# Tuning a minibinder against an enterobacterial AMP-binding protein

The target was an AMP-binding protein from Enterobacteriaceae, and the sequence used may represent just one domain. The site combined an exposed strand edge, a largely hydrophobic sheet face and a neighbouring helix bearing basic side chains.

Target sequence: DPRTSARLIQRHRVSVVHFVPSMLNLFVEYLEMKQDPRLTASLRLVFSSGEKLTVHSVARFYQSVAQGDLINLYGPTEAAIDVSH

Starting 72-residue minibinder: QRRLVINFGGPPPSKEKREKYKEKIGDPDVVIVSISPDTLTIIYPNGTTETVPLSELSEDELDQKLIDALRQ

Computed backbone of the complex, before any changes:
Amino acid sequence: DPRTSARLIQRHRVSVVHFVPSMLNLFVEYLEMKQDPRLTASLRLVFSSGEKLTVHSVARFYQSVAQGDLINLYGPTEAAIDVSH
Amino acid sequence: QRRLVINFGGPPPSKEKREKYKEKIGDPDVVIVSISPDTLTIIYPNGTTETVPLSELSEDELDQKLIDALRQ
Repeated sequence: DPRTSARLIQRHRVSVVHFVPSMLNLFVEYLEMKQDPRLTASLRLVFSSGEKLTVHSVARFYQSVAQGDLINLYGPTEAAIDVSH
Repeated sequence: QRRLVINFGGPPPSKEKREKYKEKIGDPDVVIVSISPDTLTIIYPNGTTETVPLSELSEDELDQKLIDALRQ
């Protein structure tokens, strides 16, 4: 539930989160609807793991999230990373 | 003082994934909270794990769990 995610991030000033790609997409859609940068003002690192983090999804993220770097844990630097889902 | 990582959806992260979080953050003193549809899982820096059904928690109790986890 992306509403709950945004609430917890803002309430607890969360700086680091992880979303699977499908949840990241829903979260970004929620942010596009709310148009409130305060919801994500605390973010510094947003991890995503799993396949298929598309160019479109990355672009939507950076257009909607107030701040924070999107880091895909699936890449070569993380060779053994998503085994345990 | 203590860093909080919230994992939304999916299973609690593996040990390898937790080490990647610590590496990218630059701080090993990390509490990881995984929120799945049914379950809240808290993983402390020493690997100790606490699991609670979400149906047992009100919204305020969820907030308090996160606050308490940061203080421990």

All structures and outcomes here were computed, with each change judged from a predicted interface and nothing measured.

At the start, the binder's first strand paired with the target's, making backbone hydrogen bonds from Ile6 and Phe8 to target Val16 and His18. The binder's first helix lay over the sheet around target Phe47, and its second helix met target Arg7, Leu8 and His12. Each candidate was built from and compared with the reference, the best design up to that point.

## 1. Ile6 to Met, Pro11 to Thr

With Ile6 changed to Met and Pro11 to Thr, computed binding went up, and this candidate became the reference. Met6 preserved the strand pairing and the packing on target Val14, while loop position 11 had no lasting target contact either way. The hydrogen bond to target His18 passed from binder Asn7 to Tyr21, and binder Arg3 moved away from the like-charged target Arg44. That may have helped, but neither change could be credited alone.

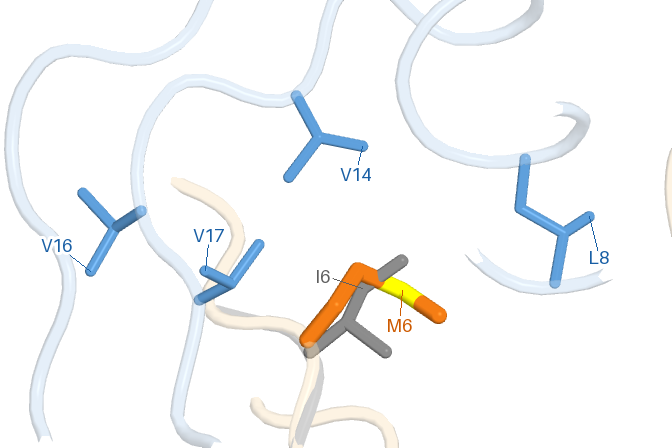
Ile6 to Met near target Leu8, Val14, Val16 and Val17, with the old side chain gray, the new one orange and target residues blue. Only one of the repeated predictions is pictured each time, with dashes for its possible hydrogen bonds; only those that persist from model to model count as bonds in the text.

## 2. Tyr21 to Asn

Changing Tyr21 to Asn made predicted binding much weaker. From the first helix, the tyrosine had hydrogen-bonded to target His18 and packed against both it and Phe47. Asparagine made no persistent contact, probably being too short and polar to cover that surface. The reference stood.

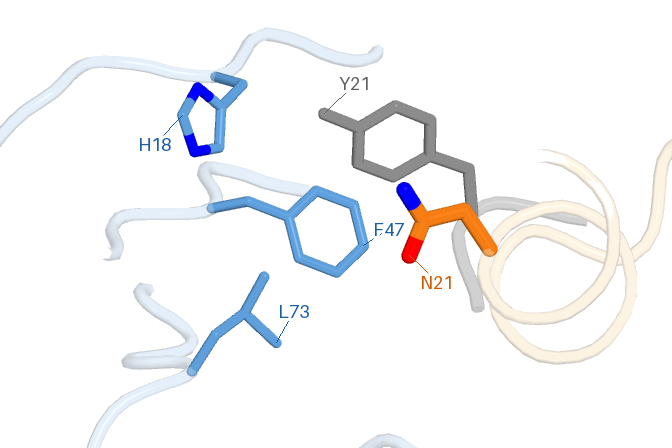
Tyr21 to Asn, with target His18, Phe47 and Leu73.

## 3. Val5 to Leu, Met6 to Ile, Glu59 to Asp

Val5 to Leu, Met6 back to Ile and Glu59 to Asp together strengthened predicted binding, and all were carried forward. The longer Leu5 reached target Phe47 as well as Val16, and Ile6 made the same contacts as methionine. Asp59, in the second helix, still lay against target Arg7 but gave up the salt bridge. Binder Asn7 took back the bond to target His18 from Tyr21, which regained target Leu73. Better hydrophobic coverage was a plausible cause, though no change was isolated.

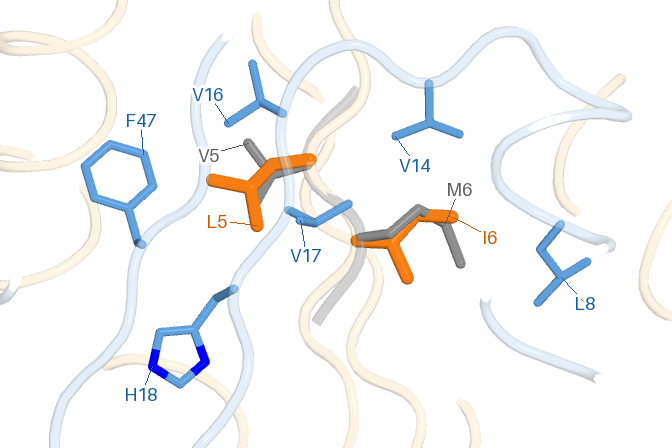
Met6 to Ile and Val5 to Leu, with target Val14, Val16, His18 and Phe47.

## 4. Arg3 to Leu, Leu66 to Gln

Computed binding fell sharply when Arg3 became Leu and Leu66 became Gln. Loop position 3 touched target Val16 with either side chain, but Gln66 abandoned the leucine's packing on target His12. Binder Asp63 also lost its salt bridge to target Arg7 and its hydrogen bond to His12. This suggested a loosened second helix, and the pair was dropped.

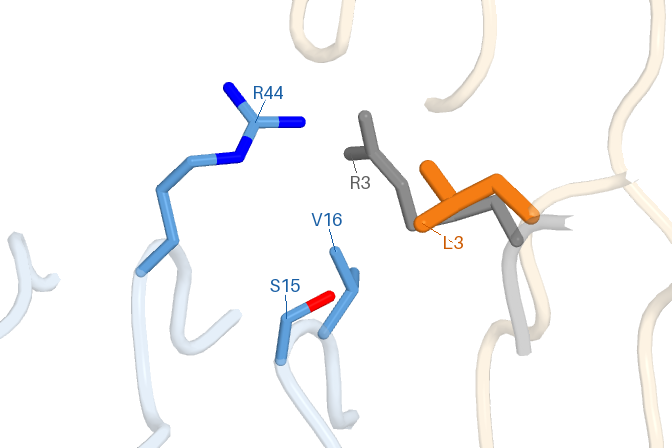
Arg3 to Leu beside target Ser15, Val16 and Arg44.

## 5. Ile25 to Leu

Ile25 to Leu gave weaker predicted binding and was not kept. This first-helix residue stayed on target Val16 and even added Phe47, so the contacts did not account for the decline.

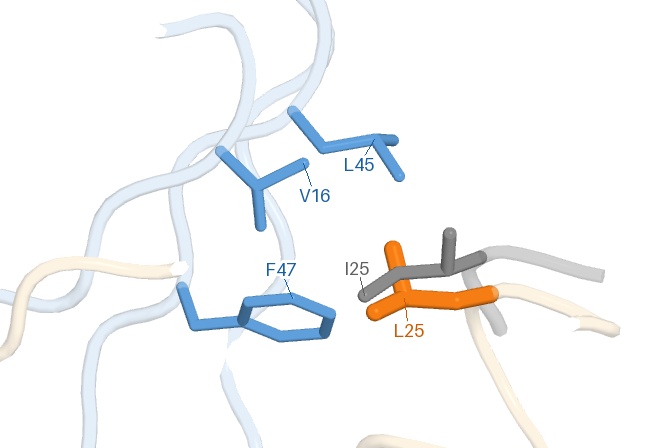
Ile25 to Leu, with target Val16, Leu45 and Phe47.

## 6. Asp63 to Gln

Replacing Asp63 with Gln sent computed binding far down, so aspartate stayed. It had formed a salt bridge with target Arg7 and a hydrogen bond with His12. The longer, neutral glutamine still touched His12 but bonded to target Arg11 instead. Binder Asp59, Leu62 and Ile67 all lost their packing, as though the helix had depended on that anchor.

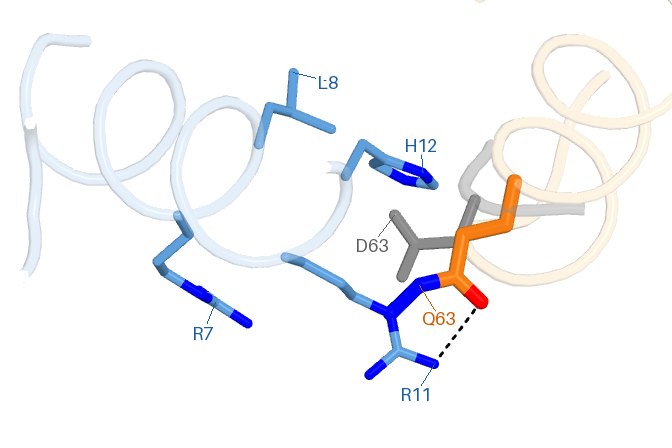
Asp63 to Gln among target Arg7, Leu8, Arg11 and His12.

## 7. Ile6 to His, Phe8 to Leu

The combination of Ile6 to His and Phe8 to Leu weakened predicted binding greatly and was discarded. No reliable placement of the binder emerged. Ile6 had rested on target Val14, and Phe8 on target Ser5, Ile9, Val17 and Phe19. A more polar residue at one position and a smaller one at the other may have undermined the paired strand.

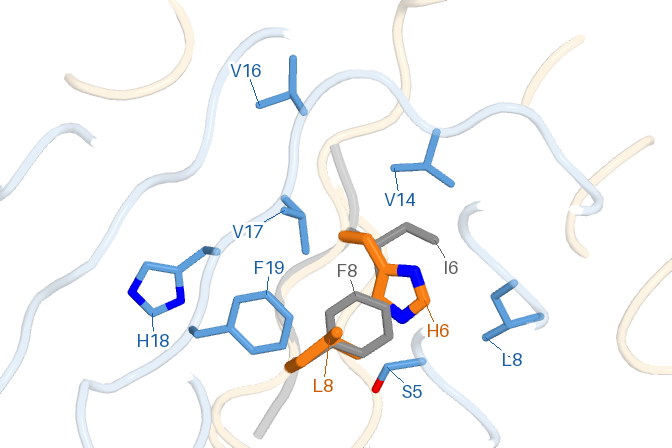
Phe8 to Leu and Ile6 to His, with target Ser5, Val14, Val17 and Phe19.

## 8. Tyr21 to Gln, Asp59 to Glu

With Tyr21 changed to Gln and Asp59 to Glu, predicted binding was far weaker. Gln21 reached target Phe47 and Leu73 but no longer His18, while Glu59 restored the salt bridge to target Arg7. Given candidate 2, the missing aromatic ring was the likelier cause. Neither change was retained.

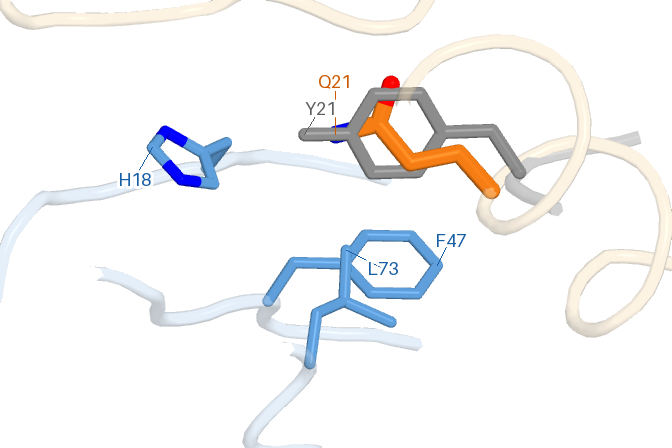
Tyr21 to Gln facing target His18, Phe47 and Leu73.

## 9. Ile6 to Glu

Ile6 to Glu brought computed binding steeply down and was rejected. The complex could not be modelled with confidence. Isoleucine had packed on target Val14 within the strand pairing, where burying a carboxylate would presumably be costly.

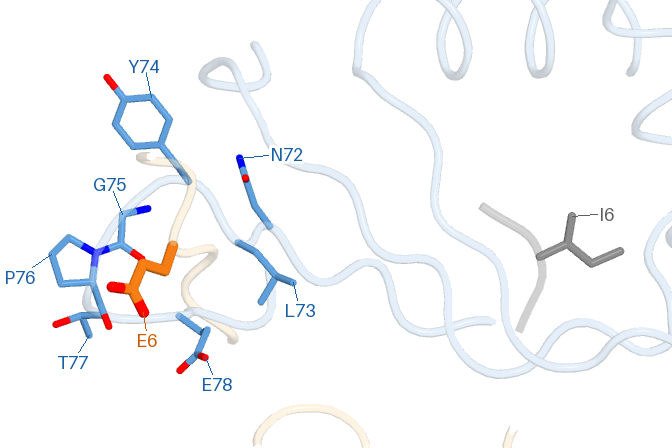
Ile6 to Glu, with the variant overlaid on the earlier design's pose and target Asn72 through Glu78 drawn.

## 10. Ile6 to Tyr, Asn7 to Gln

Changing Ile6 to Tyr and Asn7 to Gln left predicted binding much weaker. Tyr6 kept the backbone pairing and touched target Val14, while Gln7 lay against target His18 without asparagine's hydrogen bond. Either the bulkier ring or the lost bond could have been responsible. The reference was unchanged.

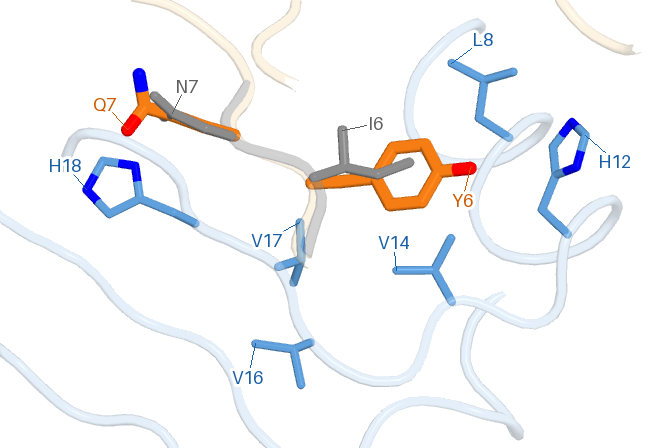
Ile6 to Tyr and Asn7 to Gln, with target Leu8, His12, Val14 and His18.

## 11. Phe8 to Ser, Leu66 to Ser

When Phe8 and Leu66 both became Ser, computed binding dropped heavily, and the candidate was set aside. The binder's position was too uncertain to read contacts from. Small, polar serines probably could not replace the ring against target Ile9, Val17 and Phe19 or the leucine against His12, though their separate costs were unknown.

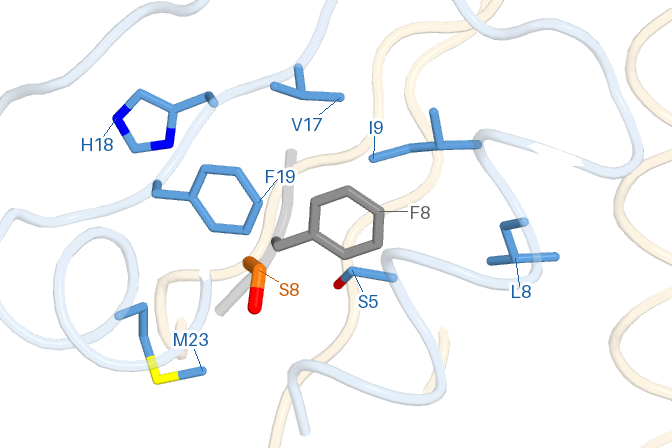
Phe8 to Ser near target Ser5, Ile9, Val17 and Phe19.

## 12. Leu5 to Met

Leu5 to Met left predicted binding about level, and leucine remained. Methionine held on to target Val16 but lost Phe47. That contact therefore looked dispensable here, which cast doubt on it as the reason for candidate 3's gain.

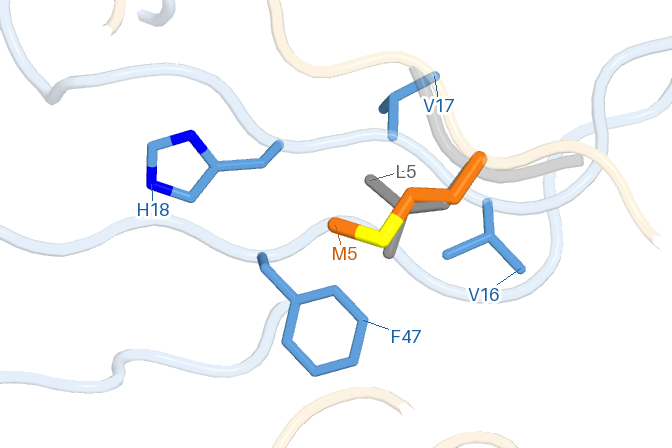
Leu5 to Met, with target Val16, His18 and Phe47.

## 13. Asp63 to Glu

Asp63 to Glu produced a large fall in computed binding and was not adopted. Glutamate kept the charge and the hydrogen bond to target His12, but its salt bridge went to target Arg11 in place of Arg7. Binder Asp59, Leu62 and Leu66 lost their packing. As with glutamine, an extra methylene seemed to disturb the seating of the helix, so charge alone was insufficient.

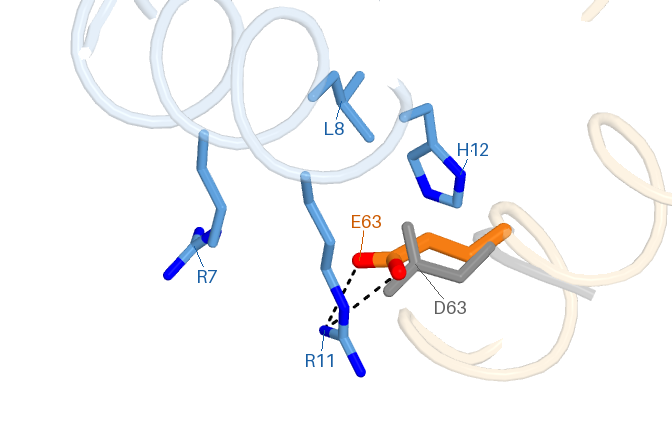
Asp63 to Glu among target Arg7, Leu8, Arg11 and His12.

## 14. Leu62 to Ile, Leu66 to Arg

Predicted binding was far weaker with Leu62 changed to Ile and Leu66 to Arg. Position 62 lost target Leu8, and position 66 moved from target His12 onto Leu8. Binder Asp63 lost its bonds to target Arg7 and His12, as in candidate 4. A positive charge beside this basic helix may have contributed, and both leucines were kept.

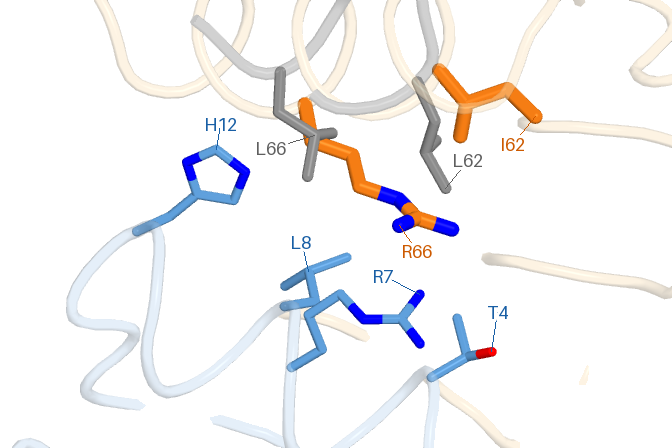
Leu66 to Arg and Leu62 to Ile, with target Thr4, Arg7, Leu8 and His12.

## 15. Leu70 to Gln

Changing Leu70 to Gln raised computed binding and gave a new reference. Near the end of the second helix, leucine had made no lasting target contact, and glutamine only grazed target His12. Elsewhere, binder Arg3 gained a hydrogen bond to target Ser15, and Ile25 reached target Phe47. The latter contact had also appeared in poorer candidates, so the reason for the gain remained uncertain.

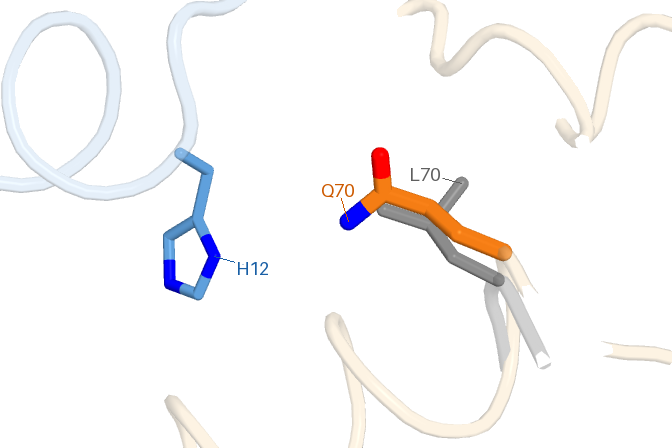
Leu70 to Gln near target His12.

## 16. Phe8 to Lys

Phe8 to Lys weakened predicted binding, so phenylalanine stayed. Lysine kept the backbone bond to target His18, added one to Val20, hydrogen-bonded to Ser5 and still packed on Phe19. It lost target Ile9 and Val17, however, and binder Lys17 lost its bond to target Ser49. The long aliphatic stem apparently made only a partial substitute for the ring.

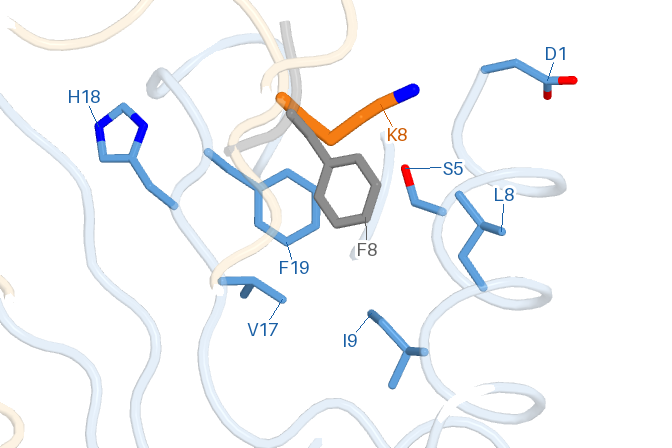
Phe8 to Lys, with target Ser5, Ile9, Val17 and Phe19.

## 17. Glu16 to Asp

Computed binding was essentially unchanged by Glu16 to Asp. Neither side chain at this first-helix position engaged the target consistently, and the reference kept glutamate.

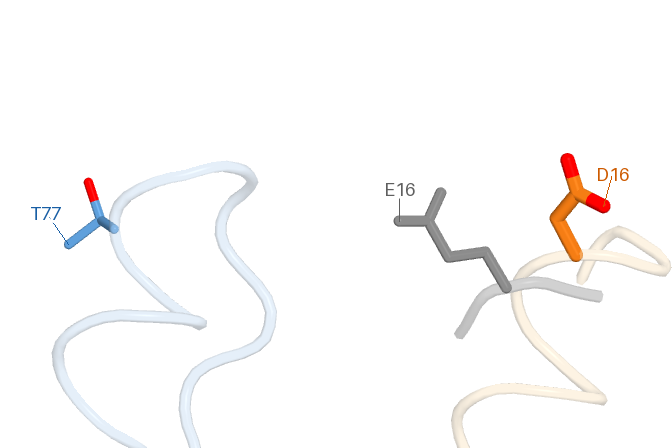
Glu16 to Asp, shown with target Thr77.

## 18. Arg3 to Asn, Leu5 to Asn, Tyr21 to Ile

Arg3 to Asn, Leu5 to Asn and Tyr21 to Ile together drove computed binding far down and were discarded. Position 3 lost its bond to target Ser15, position 5 retained only target Val16, and Ile21 left target His18, Phe47 and Leu73 altogether. The blame could not be apportioned, but a short hydrophobic residue did not reproduce tyrosine's reach.

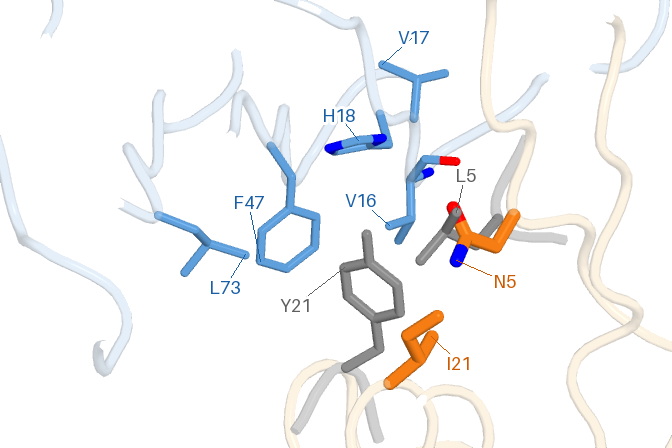
Leu5 to Asn and Tyr21 to Ile, with target Val16, His18, Phe47 and Leu73.

## 19. Leu4 to Ala, Tyr21 to Gln, Leu66 to Met

With Leu4 changed to Ala, Tyr21 to Gln and Leu66 to Met, predicted binding was weaker, and the reference held. Strand position 4 had only brushed the target, and Met66 preserved the packing on target His12. Gln21 again missed target His18, which binder Lys17 now engaged. That may have softened the loss relative to candidate 8, although the accompanying changes differed.

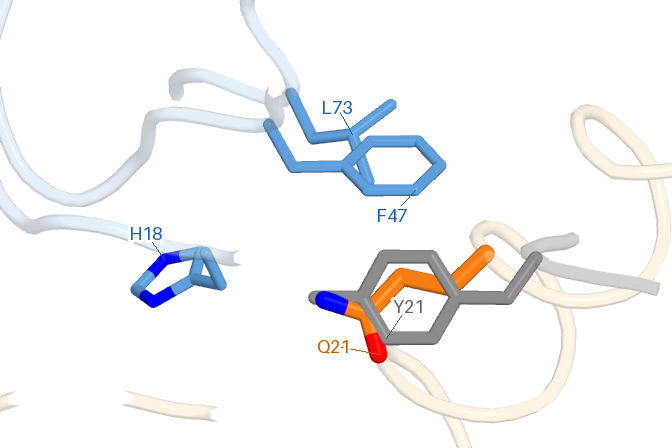
Tyr21 to Gln beside target His18, Phe47 and Leu73.

## The resulting design and what the target wants

Candidate 15 was the best overall, with a confidently modelled interface and far stronger predicted binding than the start. It carried Val5 to Leu, Pro11 to Thr, Glu59 to Asp and Leu70 to Gln.

Final sequence: QRRLLINFGGTPPSKEKREKYKEKIGDPDVVIVSISPDTLTIIYPNGTTETVPLSELSDDELDQKLIDAQRQ

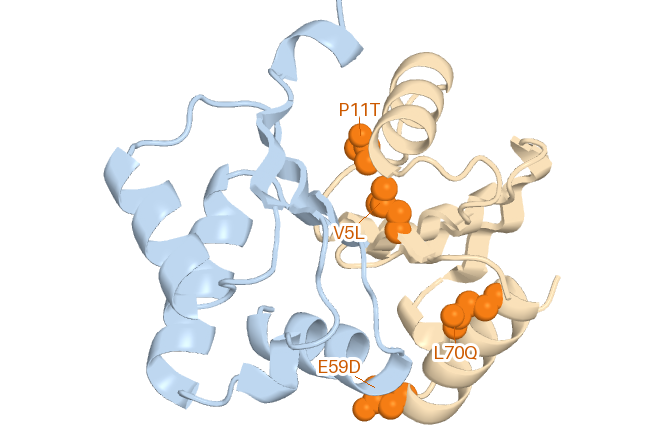
The final complex, with the target pale blue, the binder pale orange and side chains that differ from the start as orange spheres.

The predictions favored a binder strand paired with target Val16 and His18. It did best with Ile or Met at position 6 against target Val14, and Phe at 8 against target Ile9, Val17 and Phe19. Charged replacements at either position fared worse. Leu and Met served equally at 5, and the best design kept Asn7 bonded to target His18.

On the first helix, they favored Tyr21 spanning target His18, Phe47 and Leu73, with Ile preferred to Leu at 25. Every candidate lacking that tyrosine had weaker predicted binding.

On the second helix, they favored the short, acidic Asp63 linking target Arg7 and His12, and disfavored the longer Glu and Gln. Leu62 and Leu66 flanked it, packing on target Leu8 and His12. Polar or charged residues at 66 appeared best avoided, though they were never tested alone, whereas polar Gln was preferred to Leu at the peripheral position 70.